# A helical minibinder against a Pseudomonas DUF1090 protein

The starting design was a 93-residue minibinder that lay across a helical surface of a DUF1090 domain-containing protein from Pseudomonas.

Target: MRVFAACLPSVLLIQPMTASAAEARSTVPDDVSSYVIKRNNCDSLRGDIPEQDPADPDNIHRLASEANKYCKGTDQQLKQLKEKYAENESVLKRLSGYEEHIEADMSQ

Starting binder: SLSPEEIREKIERLRSDQEYVRALKEEIPEEVAAYRAEVEEILAENPEASEEERAEVREEEERHLEIHAENYEMLSDSLQMHSERIARLEASL

In silico complex, binder last:
Amino acid sequence: MRVFAACLPSVLLIQPMTASAAEARSTVPDDVSSYVIKRNNCDSLRGDIPEQDPADPDNIHRLASEANKYCKGTDQQLKQLKEKYAENESVLKRLSGYEEHIEADMSQ
Amino acid sequence: SLSPEEIREKIERLRSDQEYVRALKEEIPEEVAAYRAEVEEILAENPEASEEERAEVREEEERHLEIHAENYEMLSDSLQMHSERIARLEASL
Repeated sequence: MRVFAACLPSVLLIQPMTASAAEARSTVPDDVSSYVIKRNNCDSLRGDIPEQDPADPDNIHRLASEANKYCKGTDQQLKQLKEKYAENESVLKRLSGYEEHIEADMSQ
Repeated sequence: SLSPEEIREKIERLRSDQEYVRALKEEIPEEVAAYRAEVEEILAENPEASEEERAEVREEEERHLEIHAENYEMLSDSLQMHSERIARLEASL
């Protein structure tokens, strides 16, 4: 679009419209942002579990259930995002801090 | 199992995290408004675009707006979750 504004002969007026809308978005794709929000809530809540009294399994179960609101599905989501954005180093760097395969640990 | 000092430190971290979450949530309406304005500008700058091309732009706009709305709701849930955790920790002191 910026180049097109400088070159307005009639033939350039037919150019595709979609690129500038994409440029108005944040620095990460929207689906990555959604994952980051969900996974950060998951990590915050699941990090509380080891701090609980092991003799109080009902409280541990309650907390795991709360965490799973956010943790459920995030292992596959992370895998799919890394595959989708395999050639986007900025996205991969953003995702690289997340531990893989955390949902199995939640069941223990 | 946490000491009172550990509980106070955790409350501080939760409050700091909550402020970050609040800032993210508060940015979304402005981001949405800016994105909608950009889409309108693109459509206005391309009056020769076909109805099909315009519909494609509007459909893509709707997909992005839906994601922003979902993120806004998730951030709202996160703020509530942080408040509840802080309240439980404060009650334990």

The binder's second helix made most of the contacts, running from target D30 past I37 and N41 to D48, while K10 on its first helix paired with target D48 and E51. Every structure here, and every verdict on whether binding rose, fell or held, came from computation rather than measurement. Each mutant was built on the best design so far and compared with it.

## The second helix and its flanks

We began with L14V and M81S. Binder L14 grazed target S44, and M81 rested against target N41 and L45. The pair was computed to be strongly unfavorable. V14 made no lasting contact, S81 only brushed target E66, and the binder moved. Shrinking both side chains may have removed hydrophobic support.

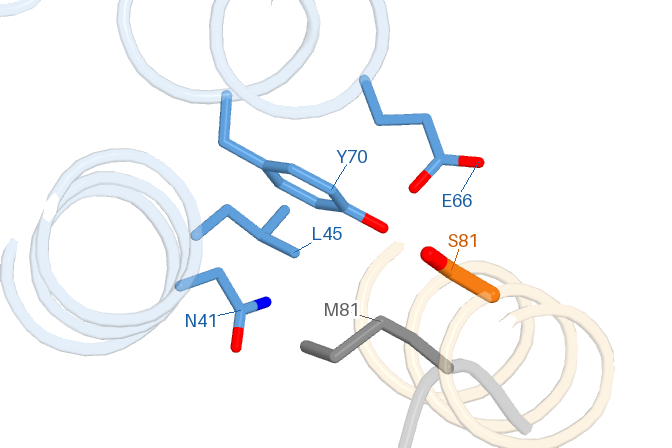
M81S near target N41, L45, E66 and Y70, with the old side chain gray, the new one orange and target residues blue. Here and below, any dashes link polar atoms that lie close in one sampled model; the text follows the consensus of the predictions, so the two can differ.

Next came I67R and R85L. Binder I67 lay against target D30, while R85 hydrogen-bonded to target S44, touched L45 and formed a salt bridge with D48. This mutant underperformed in silico. In an altered pose, R67 still touched D30 and L85 met target I49 and L63. Leucine cannot reproduce arginine's polar bonds, a plausible cost.

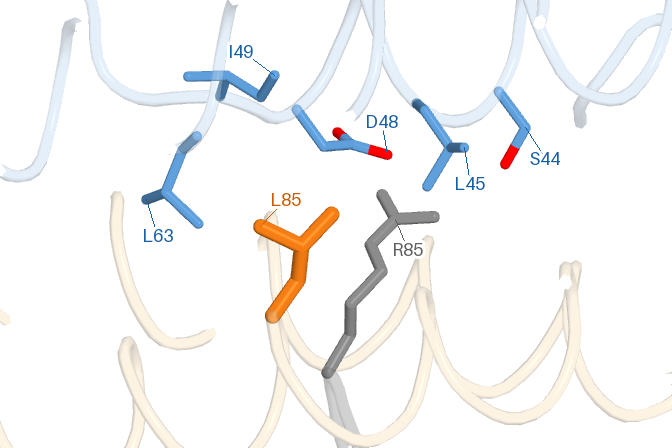
R85L with target S44, L45, D48, I49 and L63.

E38A replaced a first-helix glutamate that had no consistent target partner. Computed binding was essentially unchanged. The binder resettled with A38 just reaching target A21, suggesting that the glutamate had contributed little. We kept the starting design.

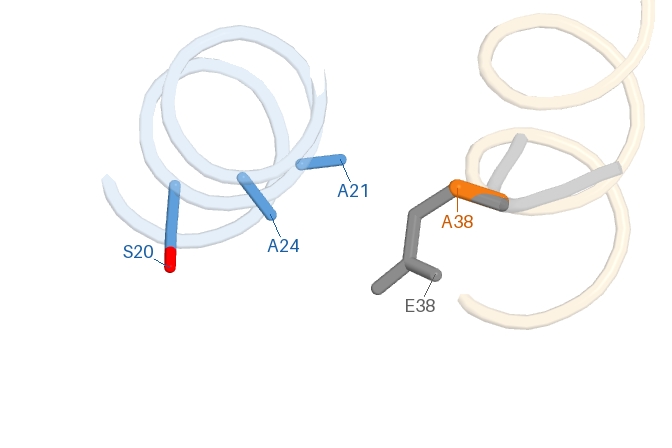
E38A with target S20, A21 and A24.

E48A and L75D changed a binder loop residue with no regular contact and a leucine seated on target I37. The combination was computed to be unfavorable. A48 stayed uninvolved, D75 hardly reached I37, and binder N71 lost that residue as the pose changed. A carboxylate probably made a poor neighbor for isoleucine.

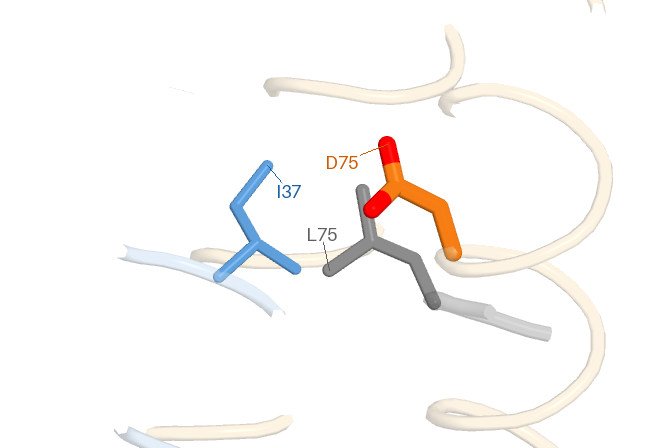
L75D with target I37.

M81L and R85S took away the methionine against target N41 and L45 and the arginine bonded to target S44 and D48. In silico, the mutant underperformed. The binder repositioned, leaving L81 on L45 and S85 hydrogen-bonded to D48. The shorter side chains apparently could not span the same surface.

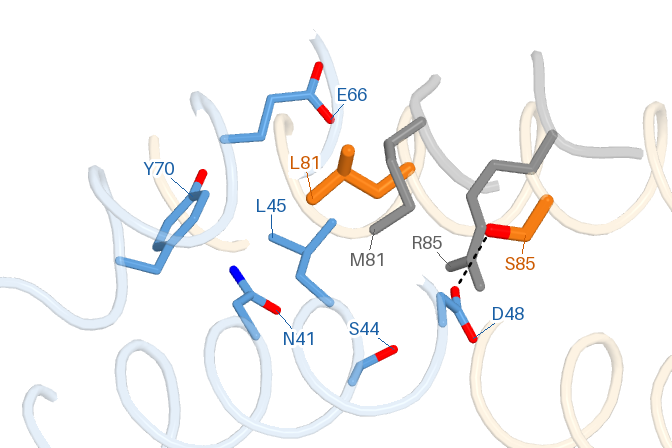
R85S and M81L with target N41, S44, L45, D48, E66 and Y70.

## Around target M17 and R25, and along the helix

E38D and E60D shortened a glutamate on each binder helix, neither in steady contact with the target. This pair was computed to be favorable, and both mutations were carried forward. In a new pose, D38 formed a salt bridge with target R25 and D60 leaned on target T18. The shorter acids may have allowed a closer fit, though their contributions could not be separated.

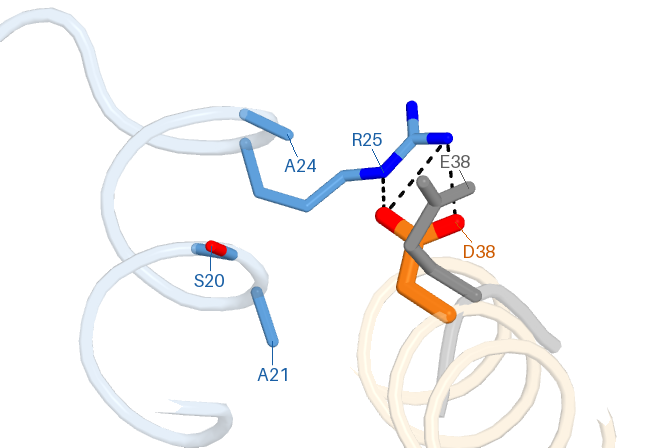
E38D with target S20, A21, A24 and R25.

V57G and I67L altered binder residues lying against target M17 and T18, and against target D30, respectively. The result underperformed in silico. L67 kept D30, but G57 only skimmed target I14, Q15 and T18, and binder I42 left target S20 and A21. Glycine removes packing and tends to destabilize helices, making it the likelier cause.

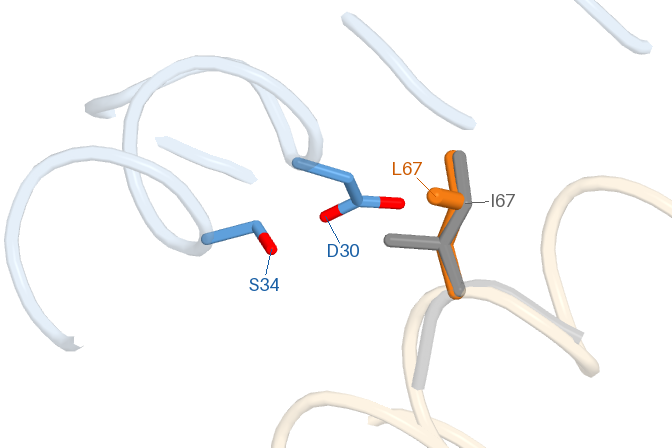
I67L with target D30 and S34.

We then tried E53R and M74E. Binder E53 grazed target M17, and M74 covered target I37 and K38. Together they were computed to be unfavorable. R53 gained a hydrogen bond to the M17 backbone, but E74 scarcely met I37, K38 or N41. Even near a lysine, nonpolar packing seemed more useful than a negative charge.

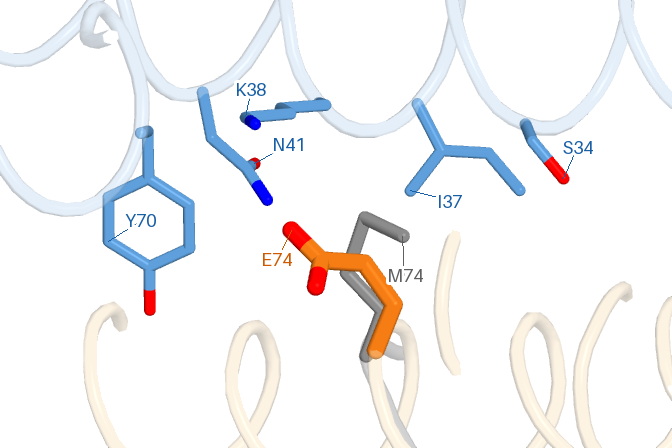
M74E with target S34, I37, K38, N41 and Y70.

H64F and R85L replaced the histidine hydrogen-bonded to target D30 and the arginine holding target S44 and D48. This mutant underperformed by a wide margin in silico. F64 only brushed D30, and L85 touched target I49. Losing polar anchors at widely separated sites may explain the drop.

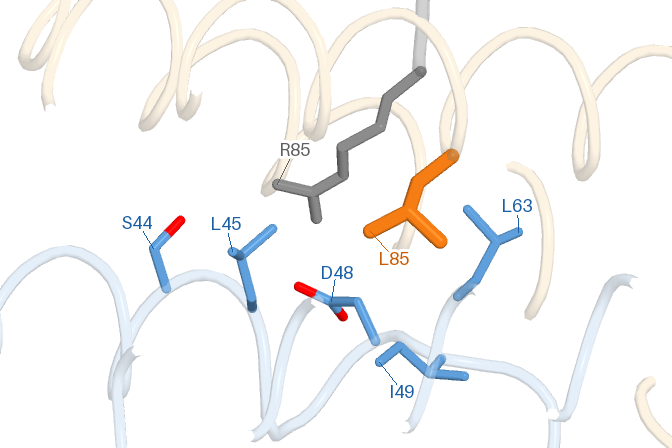
R85L with target S44, L45, D48, I49 and L63.

N46Y and D77L followed. Binder N46, in the loop, rested on target M17, while D77 lightly touched target K69 and Y70. The computed effect was severely unfavorable. No reliable pose emerged, so there were no new contacts to explain it.

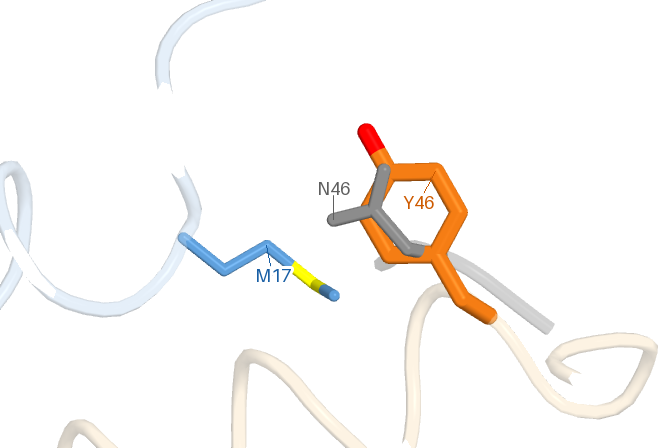
N46Y near target M17, with the mutant laid onto the earlier design's pose.

D60E and S78N lengthened the binder residues that touched target T18 and hydrogen-bonded to target N41. The mutant underperformed in silico. N78 kept the hydrogen bond, but E60 lost T18, and the displaced binder gave up I42's contacts with target S20 and A21. That was consistent with aspartate fitting position 60 better, without proving it.

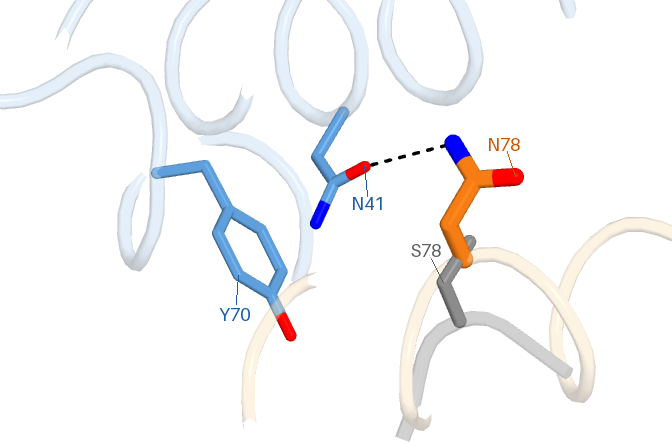
S78N with target N41 and Y70.

## The first helix and the surface near target N41

D17E and D38A changed a binder aspartate with no stable partner and the one paired with target R25. This mutant outperformed the best design so far in silico and replaced it. E17 hydrogen-bonded to target S44, A38 grazed target A24, and binder R88 engaged target D56 and N59. Glutamate's extra reach may have helped, and the R25 salt bridge appeared dispensable.

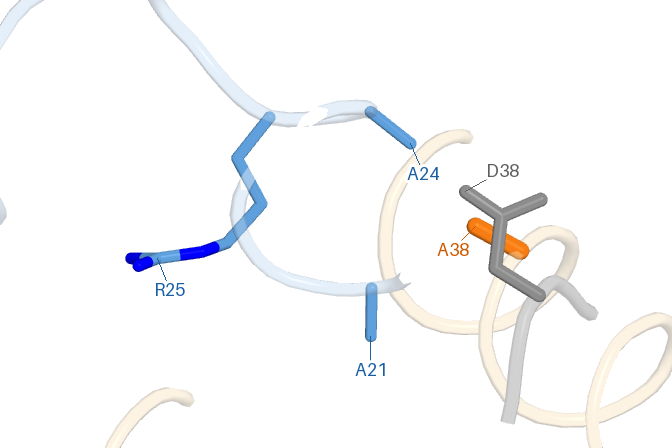
D38A with target A21, A24 and R25.

M81I altered a binder methionine that now lay against target E66. On its own, it was computed to be unfavorable. I81 met target L45 and Y70, but the binder moved, and its E17 and R88 lost their new partners. As with serine and leucine, the replacement may have lacked methionine's flexible reach.

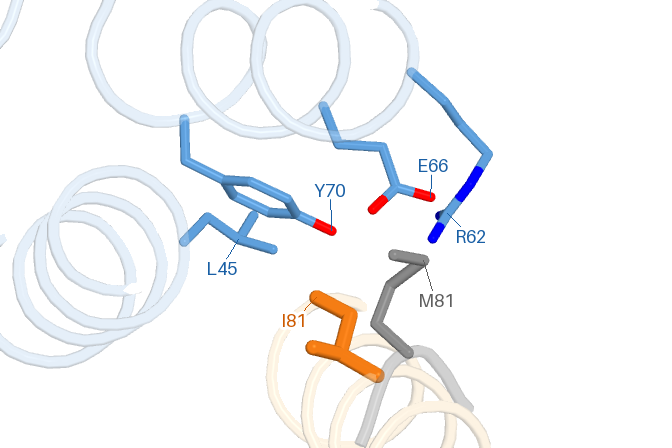
M81I with target L45, R62, E66 and Y70.

Next were Y35F and E48R. Binder Y35 lay across target A21 and R25, while E48 remained unengaged. In silico, the pair underperformed. F35 retained only R25, and R48 found no partner. Losing A21 may have mattered, although the loop's charge reversal could also have contributed.

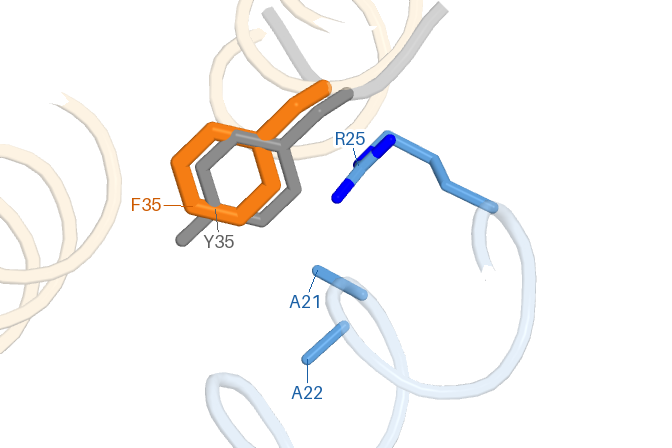
Y35F with target A21, A22 and R25.

K10R exchanged the binder lysine that bridged target D48 and E51. Predicted binding held about level, and the lysine stayed. R10 paired with and rested against E51 alone, so either positive side chain seemed adequate beside this acidic patch.

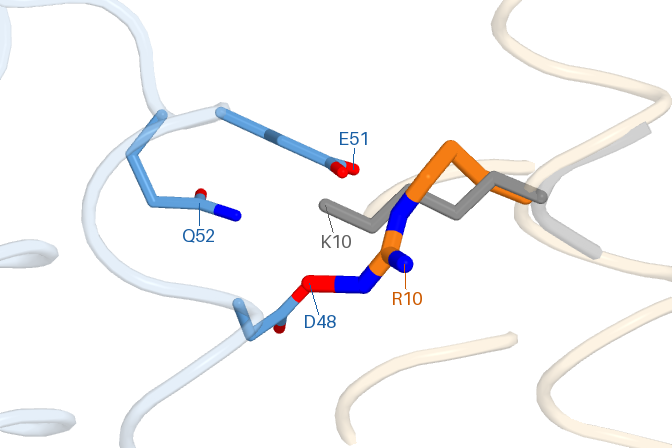
K10R with target D48, E51 and Q52.

E17R and R88Y replaced the glutamate bonded to target S44 and the arginine engaging target D56 and N59. The combination was computed to be unfavorable. R17 hardly touched S44, while Y88 hydrogen-bonded to D56 and stayed against N59. The lost hydrogen bond at S44 or the lost charge pairing might have been responsible.

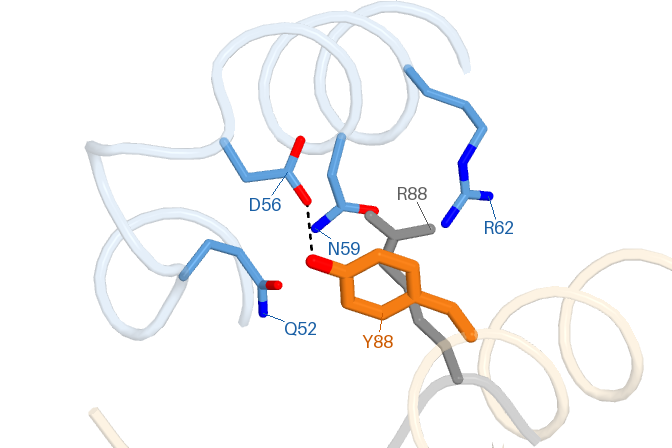
R88Y with target Q52, D56, N59 and R62.

S78T added a methyl group to the binder serine hydrogen-bonded to target N41. It outperformed the best design so far in silico and was kept. T78 preserved the bond and also nestled against N41, as did binder M81 again. Binder E17 lost target S44, and R88 lost target D56 and N59, so closer packing around N41 probably outweighed those contacts.

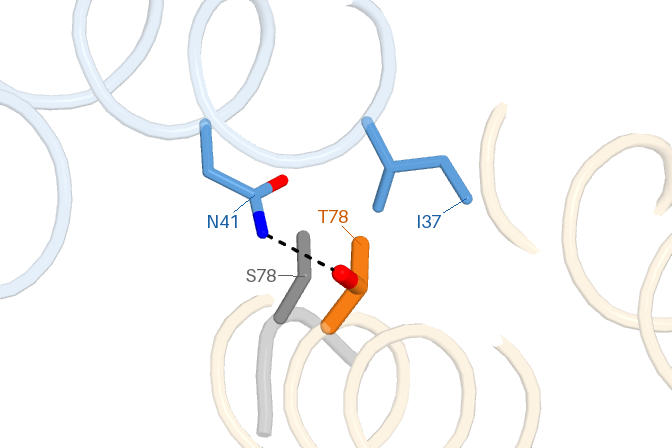
S78T with target I37 and N41.

## What this target wants from a binder

That mutant was the best overall. Carrying D17E, E38A, E60D and S78T, it far outperformed the start in silico and had a confidently predicted interface.

Final binder: SLSPEEIREKIERLRSEQEYVRALKEEIPEEVAAYRAAVEEILAENPEASEEERAEVREDEERHLEIHAENYEMLSDTLQMHSERIARLEASL

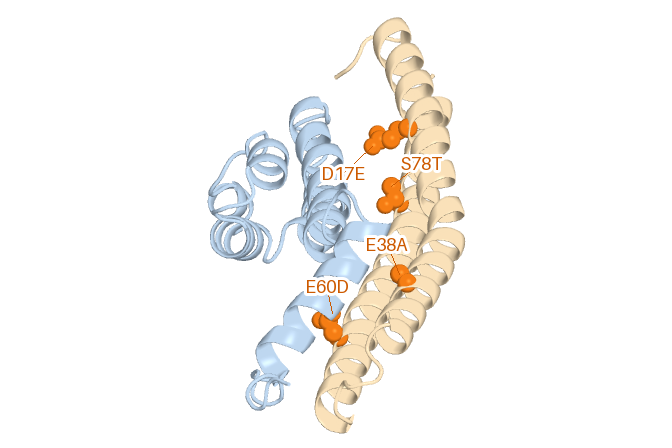
The final complex, with the target pale blue, the binder pale orange and side chains that differ from the start as orange spheres.

The predictions favored a nonpolar center, with binder M74 and L75 over target I37 and a flexible M81 against target N41, L45 and Y70. At binder position 78, they favored threonine, which both bonded to and packed against N41. Polar anchors flanked this center: binder H64 at target D30, N71 at target S34, R85 at target S44 and D48, and lysine or arginine at position 10 near target E51. Binder Y35, I42, N46, V57 and D60 covered the target from M17 to A21, while position 38 needed no charge.

The predictions argued against acids at binder positions 74 and 75, glycine at 57, and replacing M81 or removing the polar anchors. Of those warnings, only the one at 81 rested on a single mutation; the others were inferred from pairs.